Substitutions in a nanobody modelled against a YCII-related domain protein

The starting design was a 121-residue nanobody (VHH), modelled against a YCII-related domain-containing protein from an Actinomycetes bacterium. Nothing was measured: all structures and effects on binding were computed predictions.

Target sequence: MRDAKTVALVLRGHAWRDELTMREQAEIGGHLGLMVRLSREGVIEAAGPFSLPDERLEGDALGFILFADADLETATQALEDDPARAAGTVAYKVLPWYR

Starting nanobody sequence: QVQLVESGGGLVQAGGSLRLSCAASGRIYSSDVMGWFRQAPGKEREFVAVVVESGRYTDYAHSVKGRFTISRDNAKNTVYLQMNSLKPEDTAVYYCAVLSFGYRGFQPAYWGQGTQVTVSS

Modelled complex:
Amino acid sequence: MRDAKTVALVLRGHAWRDELTMREQAEIGGHLGLMVRLSREGVIEAAGPFSLPDERLEGDALGFILFADADLETATQALEDDPARAAGTVAYKVLPWYR
Amino acid sequence: QVQLVESGGGLVQAGGSLRLSCAASGRIYSSDVMGWFRQAPGKEREFVAVVVESGRYTDYAHSVKGRFTISRDNAKNTVYLQMNSLKPEDTAVYYCAVLSFGYRGFQPAYWGQGTQVTVSS
């Protein structure tokens, strides 16, 4: 039986502004603050963007999060505090990842 | 290219205060993550504090929470660390850093030269 890790895709939300770069989006600093906190607390193992800060998003996905030990429900709850999610700037898709 | 220059270190008595400054040159954006780390003799460099934007999001090592305050002036491209109620165990070289995400989480990408803080009992 293959083990699964919990991952999340960070996706453009309904309030994402296509004319702005990644770093210009509303509450993107709050998103980064959450990522710093979760990383420091050991909740996330790795995370990173698919685009550079000065680039515009050319698809739907901004980045990827790999959780250390959280199950799908716990990972979802950890991401609910994201100010960028609350603002509609980003959305999350939380998934199992079989290695 | 980014250069970071720390200042404000020195000798202070226990219970005293110091304010460290980190002037950044080169391209720094408000969304960039900046922080302070410290290294005591014979120990590994440890996290102290982090700030995103102009102070909207901050976090601290448990050992300094409530005593240290990180702040940022984006217009001056400068990060500050206000250190109050200093203890001898705060003695260390303090480093300013710009952090970036990597596959092992946030890691410093650029470091300053460091500034010595010595707290006497």

Numbering ran sequentially along each chain, without an antibody scheme. The nanobody sat against a target helix and a neighbouring strand. Its Val33 (CDR1) and Val50 (CDR2) rested on target Val36, while Val52 and Tyr57 (CDR2) lay on target Leu32 and Gly33, respectively. In CDR3, Phe101 and Phe106 covered further nonpolar surface. Binder Arg56 formed a salt bridge with target Glu27, and binder Asp59 formed another with target Arg40, which also met framework Phe47.

Every substitution was in the nanobody. Each mutant was built from and compared with the incumbent, the best design up to that point.

1. Met34Phe changed a CDR1 residue that had no consistent contact with the target. Predicted binding was essentially unchanged, and the starting design was retained. Phe34 made no lasting contact either, which probably explained the indifference.

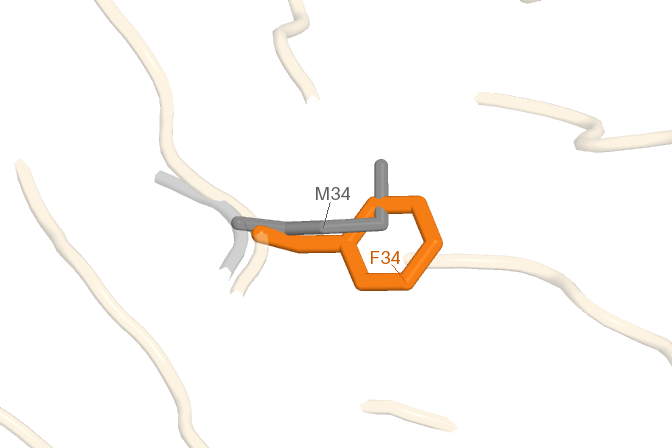
Met34Phe is shown with no target residue near enough to draw; close-ups colour the old side chain gray, the new one orange and target residues blue. Only one of the repeated predictions is pictured each time, with dashes for its possible hydrogen bonds; the description keeps to bonds found in a majority of the models.

2. Tyr57Val/Phe101Tyr/Tyr103Pro altered CDR2 and CDR3 together. Tyr57 had rested on target Gly33, Phe101 had contacted target Leu32, Met35 and Ala47, and Tyr103 had grazed target Glu45 and Ala46. The combination was predicted to weaken binding and was dropped. No reliable pose emerged. A lost ring, a hydroxyl on nonpolar surface or a stiffened loop could each have contributed.

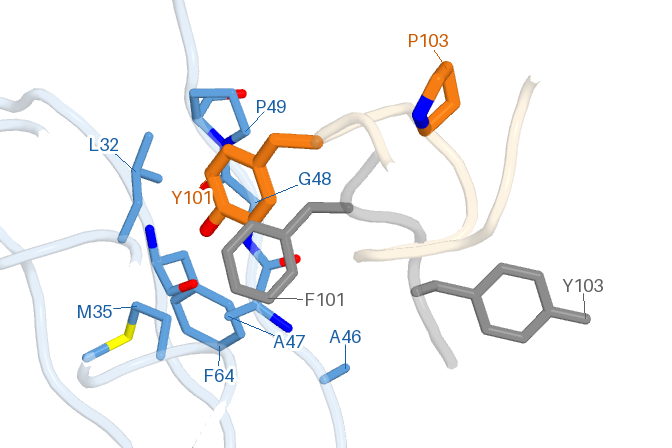
Phe101Tyr and Tyr103Pro are laid onto the earlier design's pose, near target Leu32, Met35 and Ala46 to Pro49.

3. Val52Met lengthened the CDR2 side chain that lay against target Leu32. This was predicted to diminish binding, and valine stayed. The mutant could not be placed with confidence. Methionine preserved the nonpolar character, so its length or lack of branching was the likelier problem.

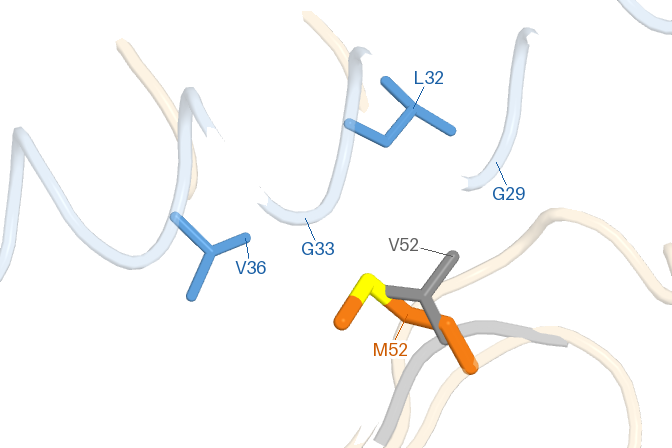
Val52Met is shown beside target Gly29, Leu32, Gly33 and Val36.

4. Ser31Thr added a methyl group to a CDR1 residue that only brushed target Leu32. Predicted binding hardly moved, and the incumbent stood. Thr31 held no persistent contact, suggesting a peripheral position.

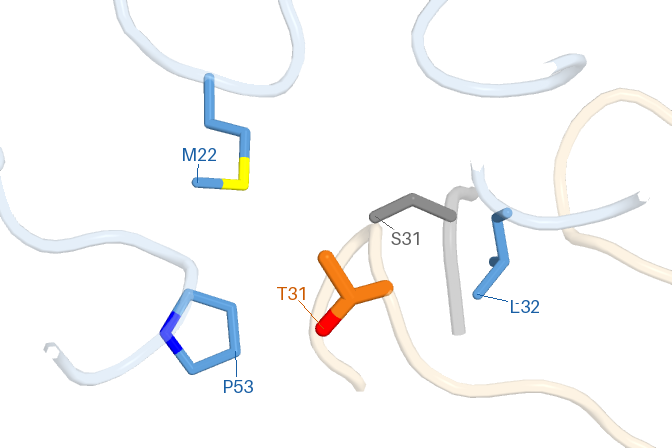
Ser31Thr is shown near target Met22, Leu32 and Pro53, with the old binder laid onto the new pose.

5. Tyr103Ile replaced the CDR3 ring that grazed target Glu45 and Ala46. The mutant was predicted to bind about as well as the incumbent and was not adopted. Ile103 touched the same residues just as lightly, so the ring appeared dispensable. A salt bridge arose elsewhere, between binder Arg27 and target Asp54, without evident benefit.

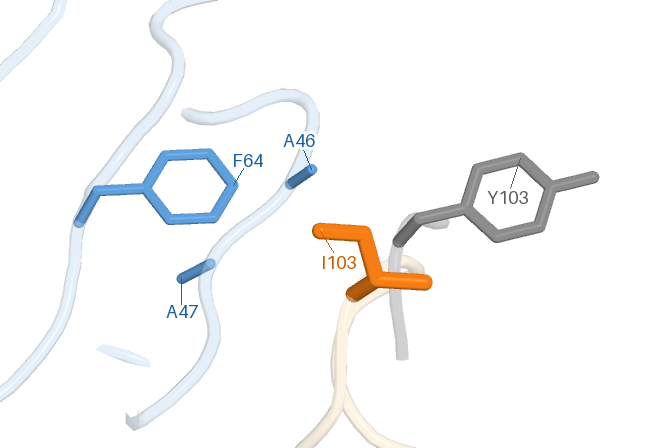
Tyr103Ile is shown with target Ala46, Ala47 and Phe64.

6. Phe101Arg put a charged side chain where the CDR3 ring had met target Leu32, Met35 and Ala47. Binding was predicted to weaken, and the substitution was discarded. The model gave no dependable pose. That patch offered no acidic partner, so burying a positive charge there was probably costly.

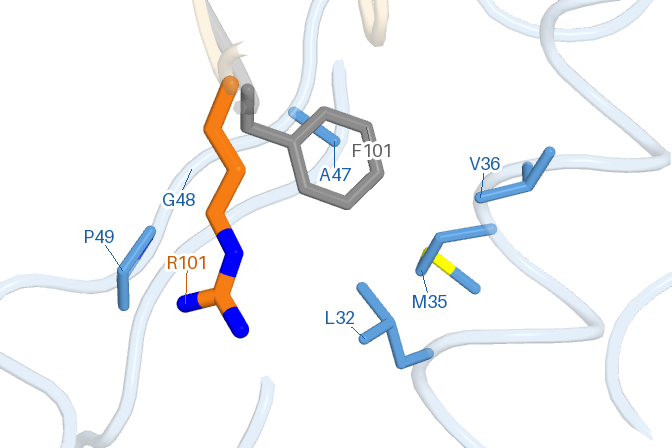
Phe101Arg is shown among target Leu32, Met35, Val36 and Ala47 to Pro49.

7. Asp59Tyr exchanged the CDR2 carboxylate paired with target Arg40 for a neutral ring. The exchange was predicted to diminish binding and was not kept. The mutant's placement was uncertain. Tyrosine could not supply the charge pairing, although its bulk may also have interfered.

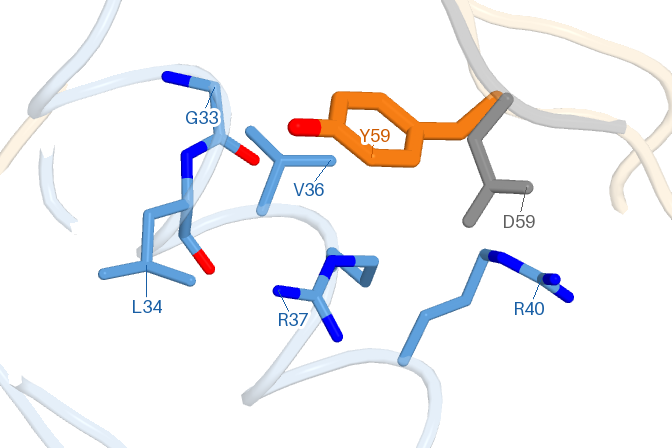
Asp59Tyr is laid onto the earlier design's pose, near target Val36, Arg37 and Arg40.

8. Val52His introduced a polar ring at the CDR2 contact with target Leu32. It was predicted to weaken binding, leaving valine in place. No convincing pose was found. Polarity may have mattered, but greater size was a feature that histidine shared with methionine.

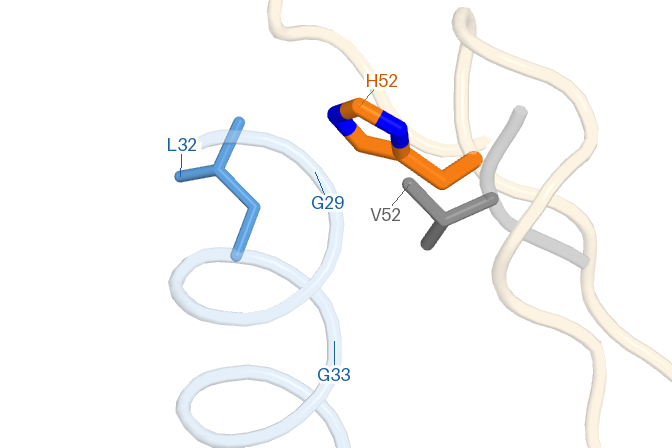
Val52His is shown beside target Gly29, Leu32 and Gly33.

9. Val52Phe placed a wholly nonpolar ring at the same contact with target Leu32. This mutant was also predicted to diminish binding and was set aside. Its pose was unresolved. Hydrophobicity evidently did not suffice, and the space against the helix seemed too tight for a ring.

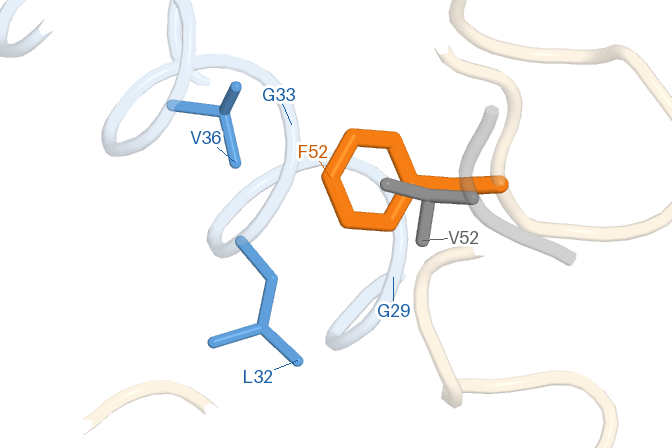
Val52Phe is shown with target Gly29, Leu32, Gly33 and Val36.

10. Tyr57Phe removed the hydroxyl from the CDR2 ring lying on target Gly33. The substitution was predicted to strengthen binding, and the mutant became the incumbent. Phe57 kept that contact and also reached target Val36 and Arg37. Elsewhere, binder Ser30 met target Pro53, Phe101 reached target Val36, and Gly102 formed a backbone-to-backbone hydrogen bond with target Ala47. The less polar ring may have let this design settle more closely against both helix and strand.

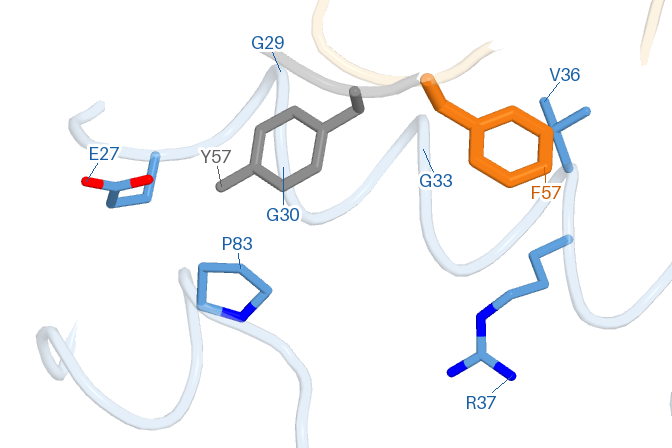
Tyr57Phe is shown with target residues including Gly29, Gly30, Gly33, Val36 and Arg37.

11. Tyr29Asp/Ser30Phe/Gly105Asp changed two CDR1 residues and one in CDR3. Tyr29 had rested on target Leu52 and Ser30 on target Pro53, while Gly105 had skimmed target Glu45 and Ala46. Together they were predicted to weaken binding, and none was retained. Phe30 lay against target Pro49 and Leu52, but Asp29 and Asp105 only brushed target Pro53 and Ser39, respectively. The bond from binder Gly102 to target Ala47 disappeared. Disturbed strand pairing was a plausible cause, though no single substitution could be blamed.

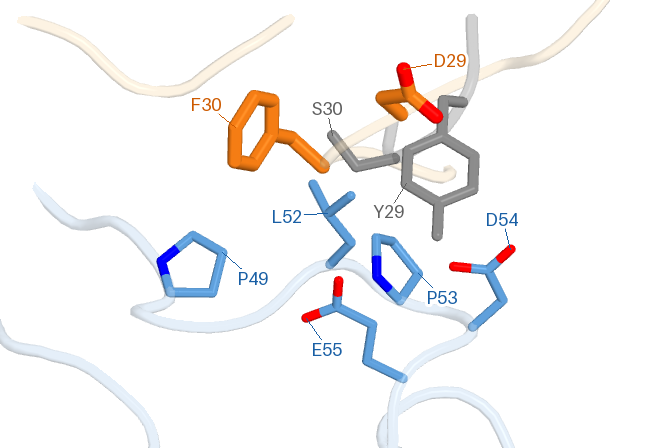
Ser30Phe and Tyr29Asp are shown near target Pro49 and Leu52 to Glu55.

12. Val52Trp put the largest side chain at a CDR2 position that now contacted both target Leu32 and Val36. It was predicted to diminish binding sharply and was rejected. No trustworthy pose was obtained. All four replacements for valine had been larger, consistent with a strict size limit.

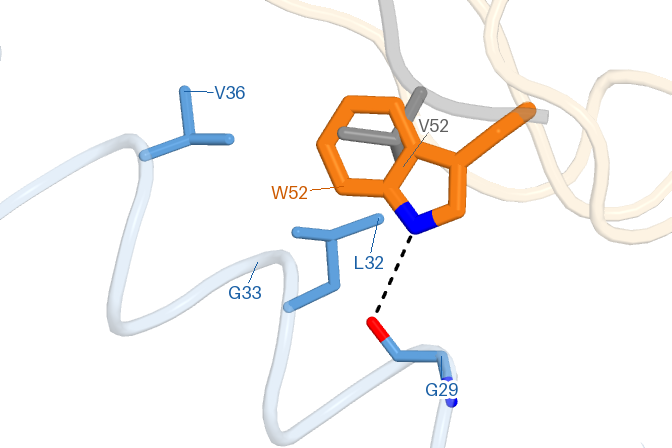
Val52Trp is shown against target Gly29, Leu32, Gly33 and Val36.

13. Phe57Tyr/Arg104Gly/Phe106Ile restored the CDR2 tyrosine and reduced two CDR3 side chains. Phe57 had covered target Gly33, Val36 and Arg37, Arg104 had made no stable contact, and Phe106 had rested on target Val36 and Ser39. The combination was predicted to boost binding greatly, and all three substitutions were carried forward.

Gly104 formed a backbone-to-backbone hydrogen bond with target Glu45. Ile106 contacted target Met35 and Val36 and bonded through its backbone to target Ser39, while Tyr57 kept target Gly33 and Val36. Peripheral contacts shifted: binder Tyr29 gained a backbone hydrogen bond to target Arg23, whereas binder Glu53 lost a salt bridge to it. A slimmer, more flexible CDR3 probably fitted the strand better, but the individual contributions were not isolated.

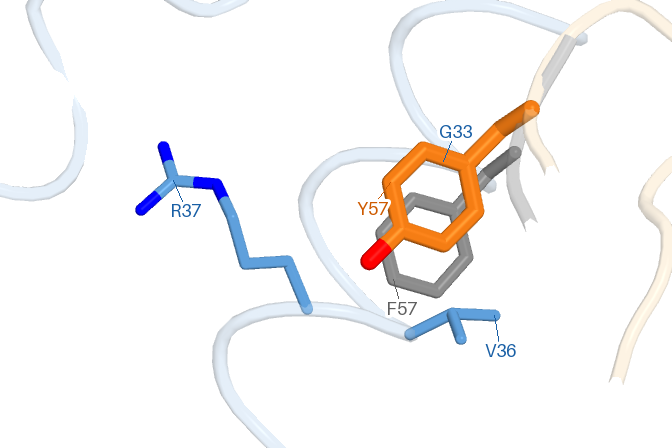
Phe57Tyr is shown with target Gly33, Val36 and Arg37.

14. Gly102Pro replaced the CDR3 glycine whose backbone bonded to target Ala47. A large loss of binding was predicted, so glycine remained. Pro102 merely grazed target Ala47, and binder Val52 lost contact with target Leu32. Proline adds bulk, restricts the backbone and lacks an amide hydrogen, any of which could have disrupted the pairing.

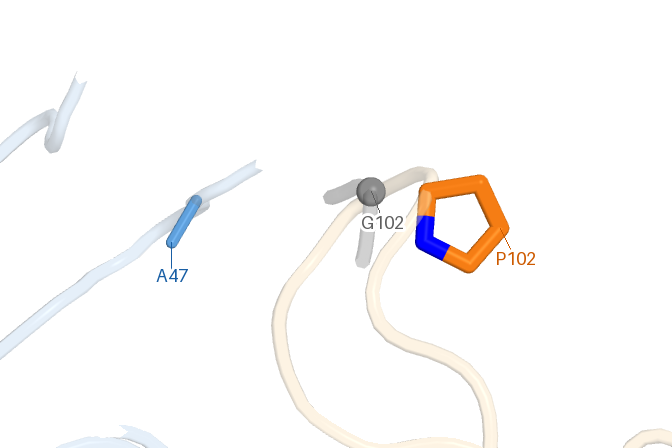
Gly102Pro is shown next to target Ala47.

15. Gly102Lys put a long, flexible side chain at the same link to target Ala47. This too was predicted to weaken binding severely and was discarded. Lys102 lost the bond and only skimmed target Glu45 and Ala46, while binder Phe101 slipped off target Gly48 and Pro49. Because lysine retains an amide hydrogen, the two results suggested a need for glycine's small size or backbone freedom.

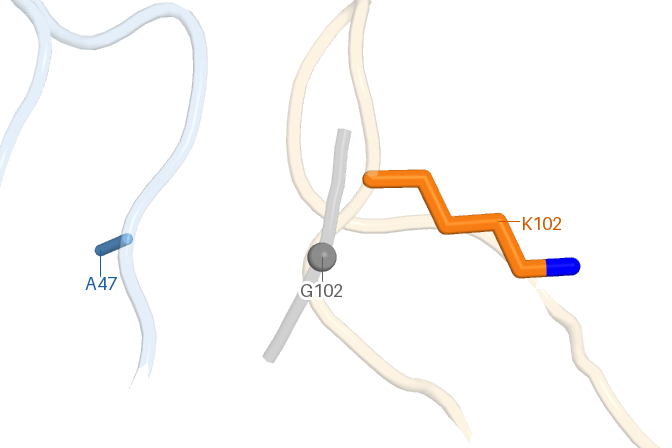
Gly102Lys is shown next to target Ala47.

16. Glu53Gly/Tyr103Asp/Gly104Arg spanned CDR2 and CDR3. Glu53 had hydrogen-bonded to the backbone of target Gly29, Tyr103 had grazed target Glu45 and Ala46, and Gly104 had paired with the backbone of target Glu45. The set was predicted to diminish binding markedly, and the incumbent stood. Both hydrogen bonds vanished: Gly53 made no regular contact, and Arg104 only brushed target Ser39 and Glu45. Asp103 stayed marginal, though near an acidic residue. The result was compatible with a preference for Gly104 but did not establish it.

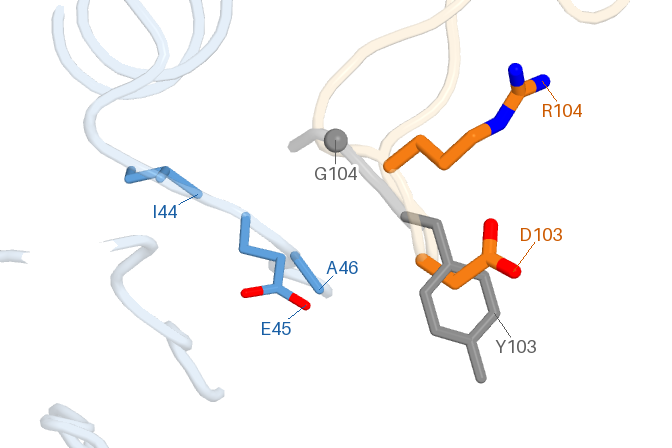
Gly104Arg and Tyr103Asp are shown beside target Ile44, Glu45 and Ala46.

17. Gly105Met added a side chain where CDR3 passed lightly over target Ser39 and Ile44 to Ala47. Binding was predicted to weaken greatly, and the mutant was dropped. It had no credible pose. The glycine's light contacts probably reflected a narrow gap between helix and strand, which would also fit the earlier mutant containing Asp105.

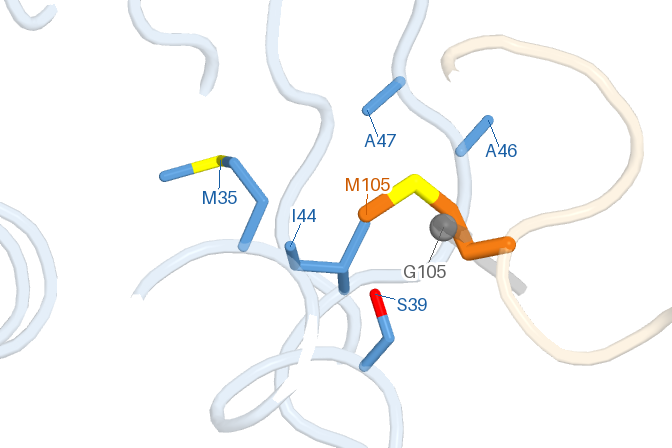
Gly105Met is laid onto the earlier design's pose, among target Met35, Ser39, Ile44, Ala46 and Ala47.

18. Asp32Phe replaced a CDR1 residue that formed a salt bridge with target Arg23. Predicted binding stayed about level, and aspartate was retained. Phe32 lay against target Arg23, Leu32 and Pro53, while binder Glu53 took up a salt bridge with that arginine. These gains may have offset the lost charge pair.

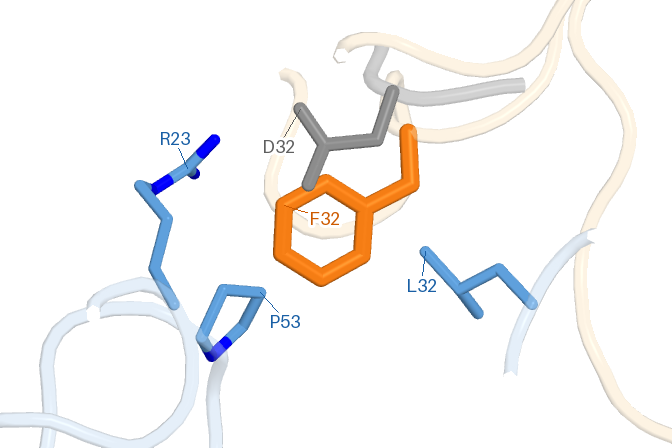
Asp32Phe is shown with target Arg23, Leu32 and Pro53.

19. Phe101Trp enlarged the CDR3 ring that contacted target Leu32, Met35, Ala47, Gly48 and Pro49. It was predicted to strengthen binding and was adopted. Trp101 touched the same residues, and binder Tyr29 lost its bond to target Arg23. The contacts alone did not explain the gain, but the broader indole may have covered this nonpolar patch more fully.

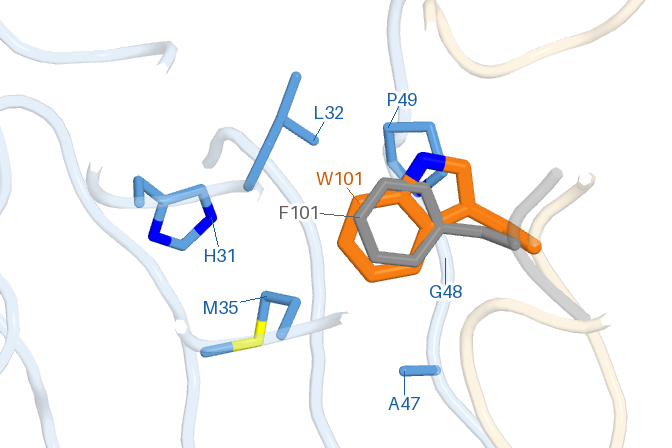
Phe101Trp is shown among target His31, Leu32, Met35 and Ala47 to Pro49.

Mutant 19 was the best design overall. It differed from the start by Phe101Trp/Arg104Gly/Phe106Ile, position 57 having returned to tyrosine. Its interface was modelled with confidence, and it was predicted to bind far more strongly than the starting design.

Final nanobody sequence: QVQLVESGGGLVQAGGSLRLSCAASGRIYSSDVMGWFRQAPGKEREFVAVVVESGRYTDYAHSVKGRFTISRDNAKNTVYLQMNSLKPEDTAVYYCAVLSWGYGGIQPAYWGQGTQVTVSS

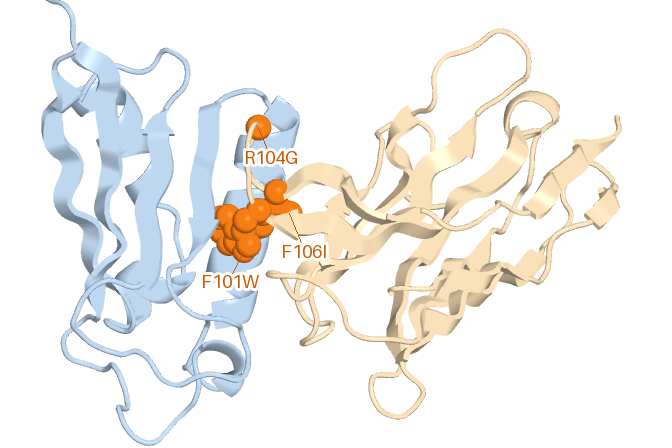
The final complex is shown with the target pale blue, the binder pale orange and side chains that differ from the start as orange spheres.

The predictions favored a large aromatic residue at binder position 101, over the patch spanning target Leu32, Met35 and Ala47 to Pro49. Tryptophan did best there, and arginine was disfavored. They also favored a slim CDR3, with Gly102 and Gly104 bonding to the backbone of target Ala47 and Glu45, Gly105 leaving clearance, and Ile106 covering target Met35 and Val36. Support for Gly104 and Ile106 came only from combined substitutions.

Along the helix, the models favored compact Val52 against target Leu32, an aromatic ring at binder position 57 over target Gly33, and acidic Asp59 opposite target Arg40. Binder positions 31, 32, 34 and 103 tolerated the single substitutions tried. The changes to avoid, on these predictions, were enlarging Val52, adding side chains at 102 or 105, placing a positive charge at 101 and giving up the salt bridge at 59.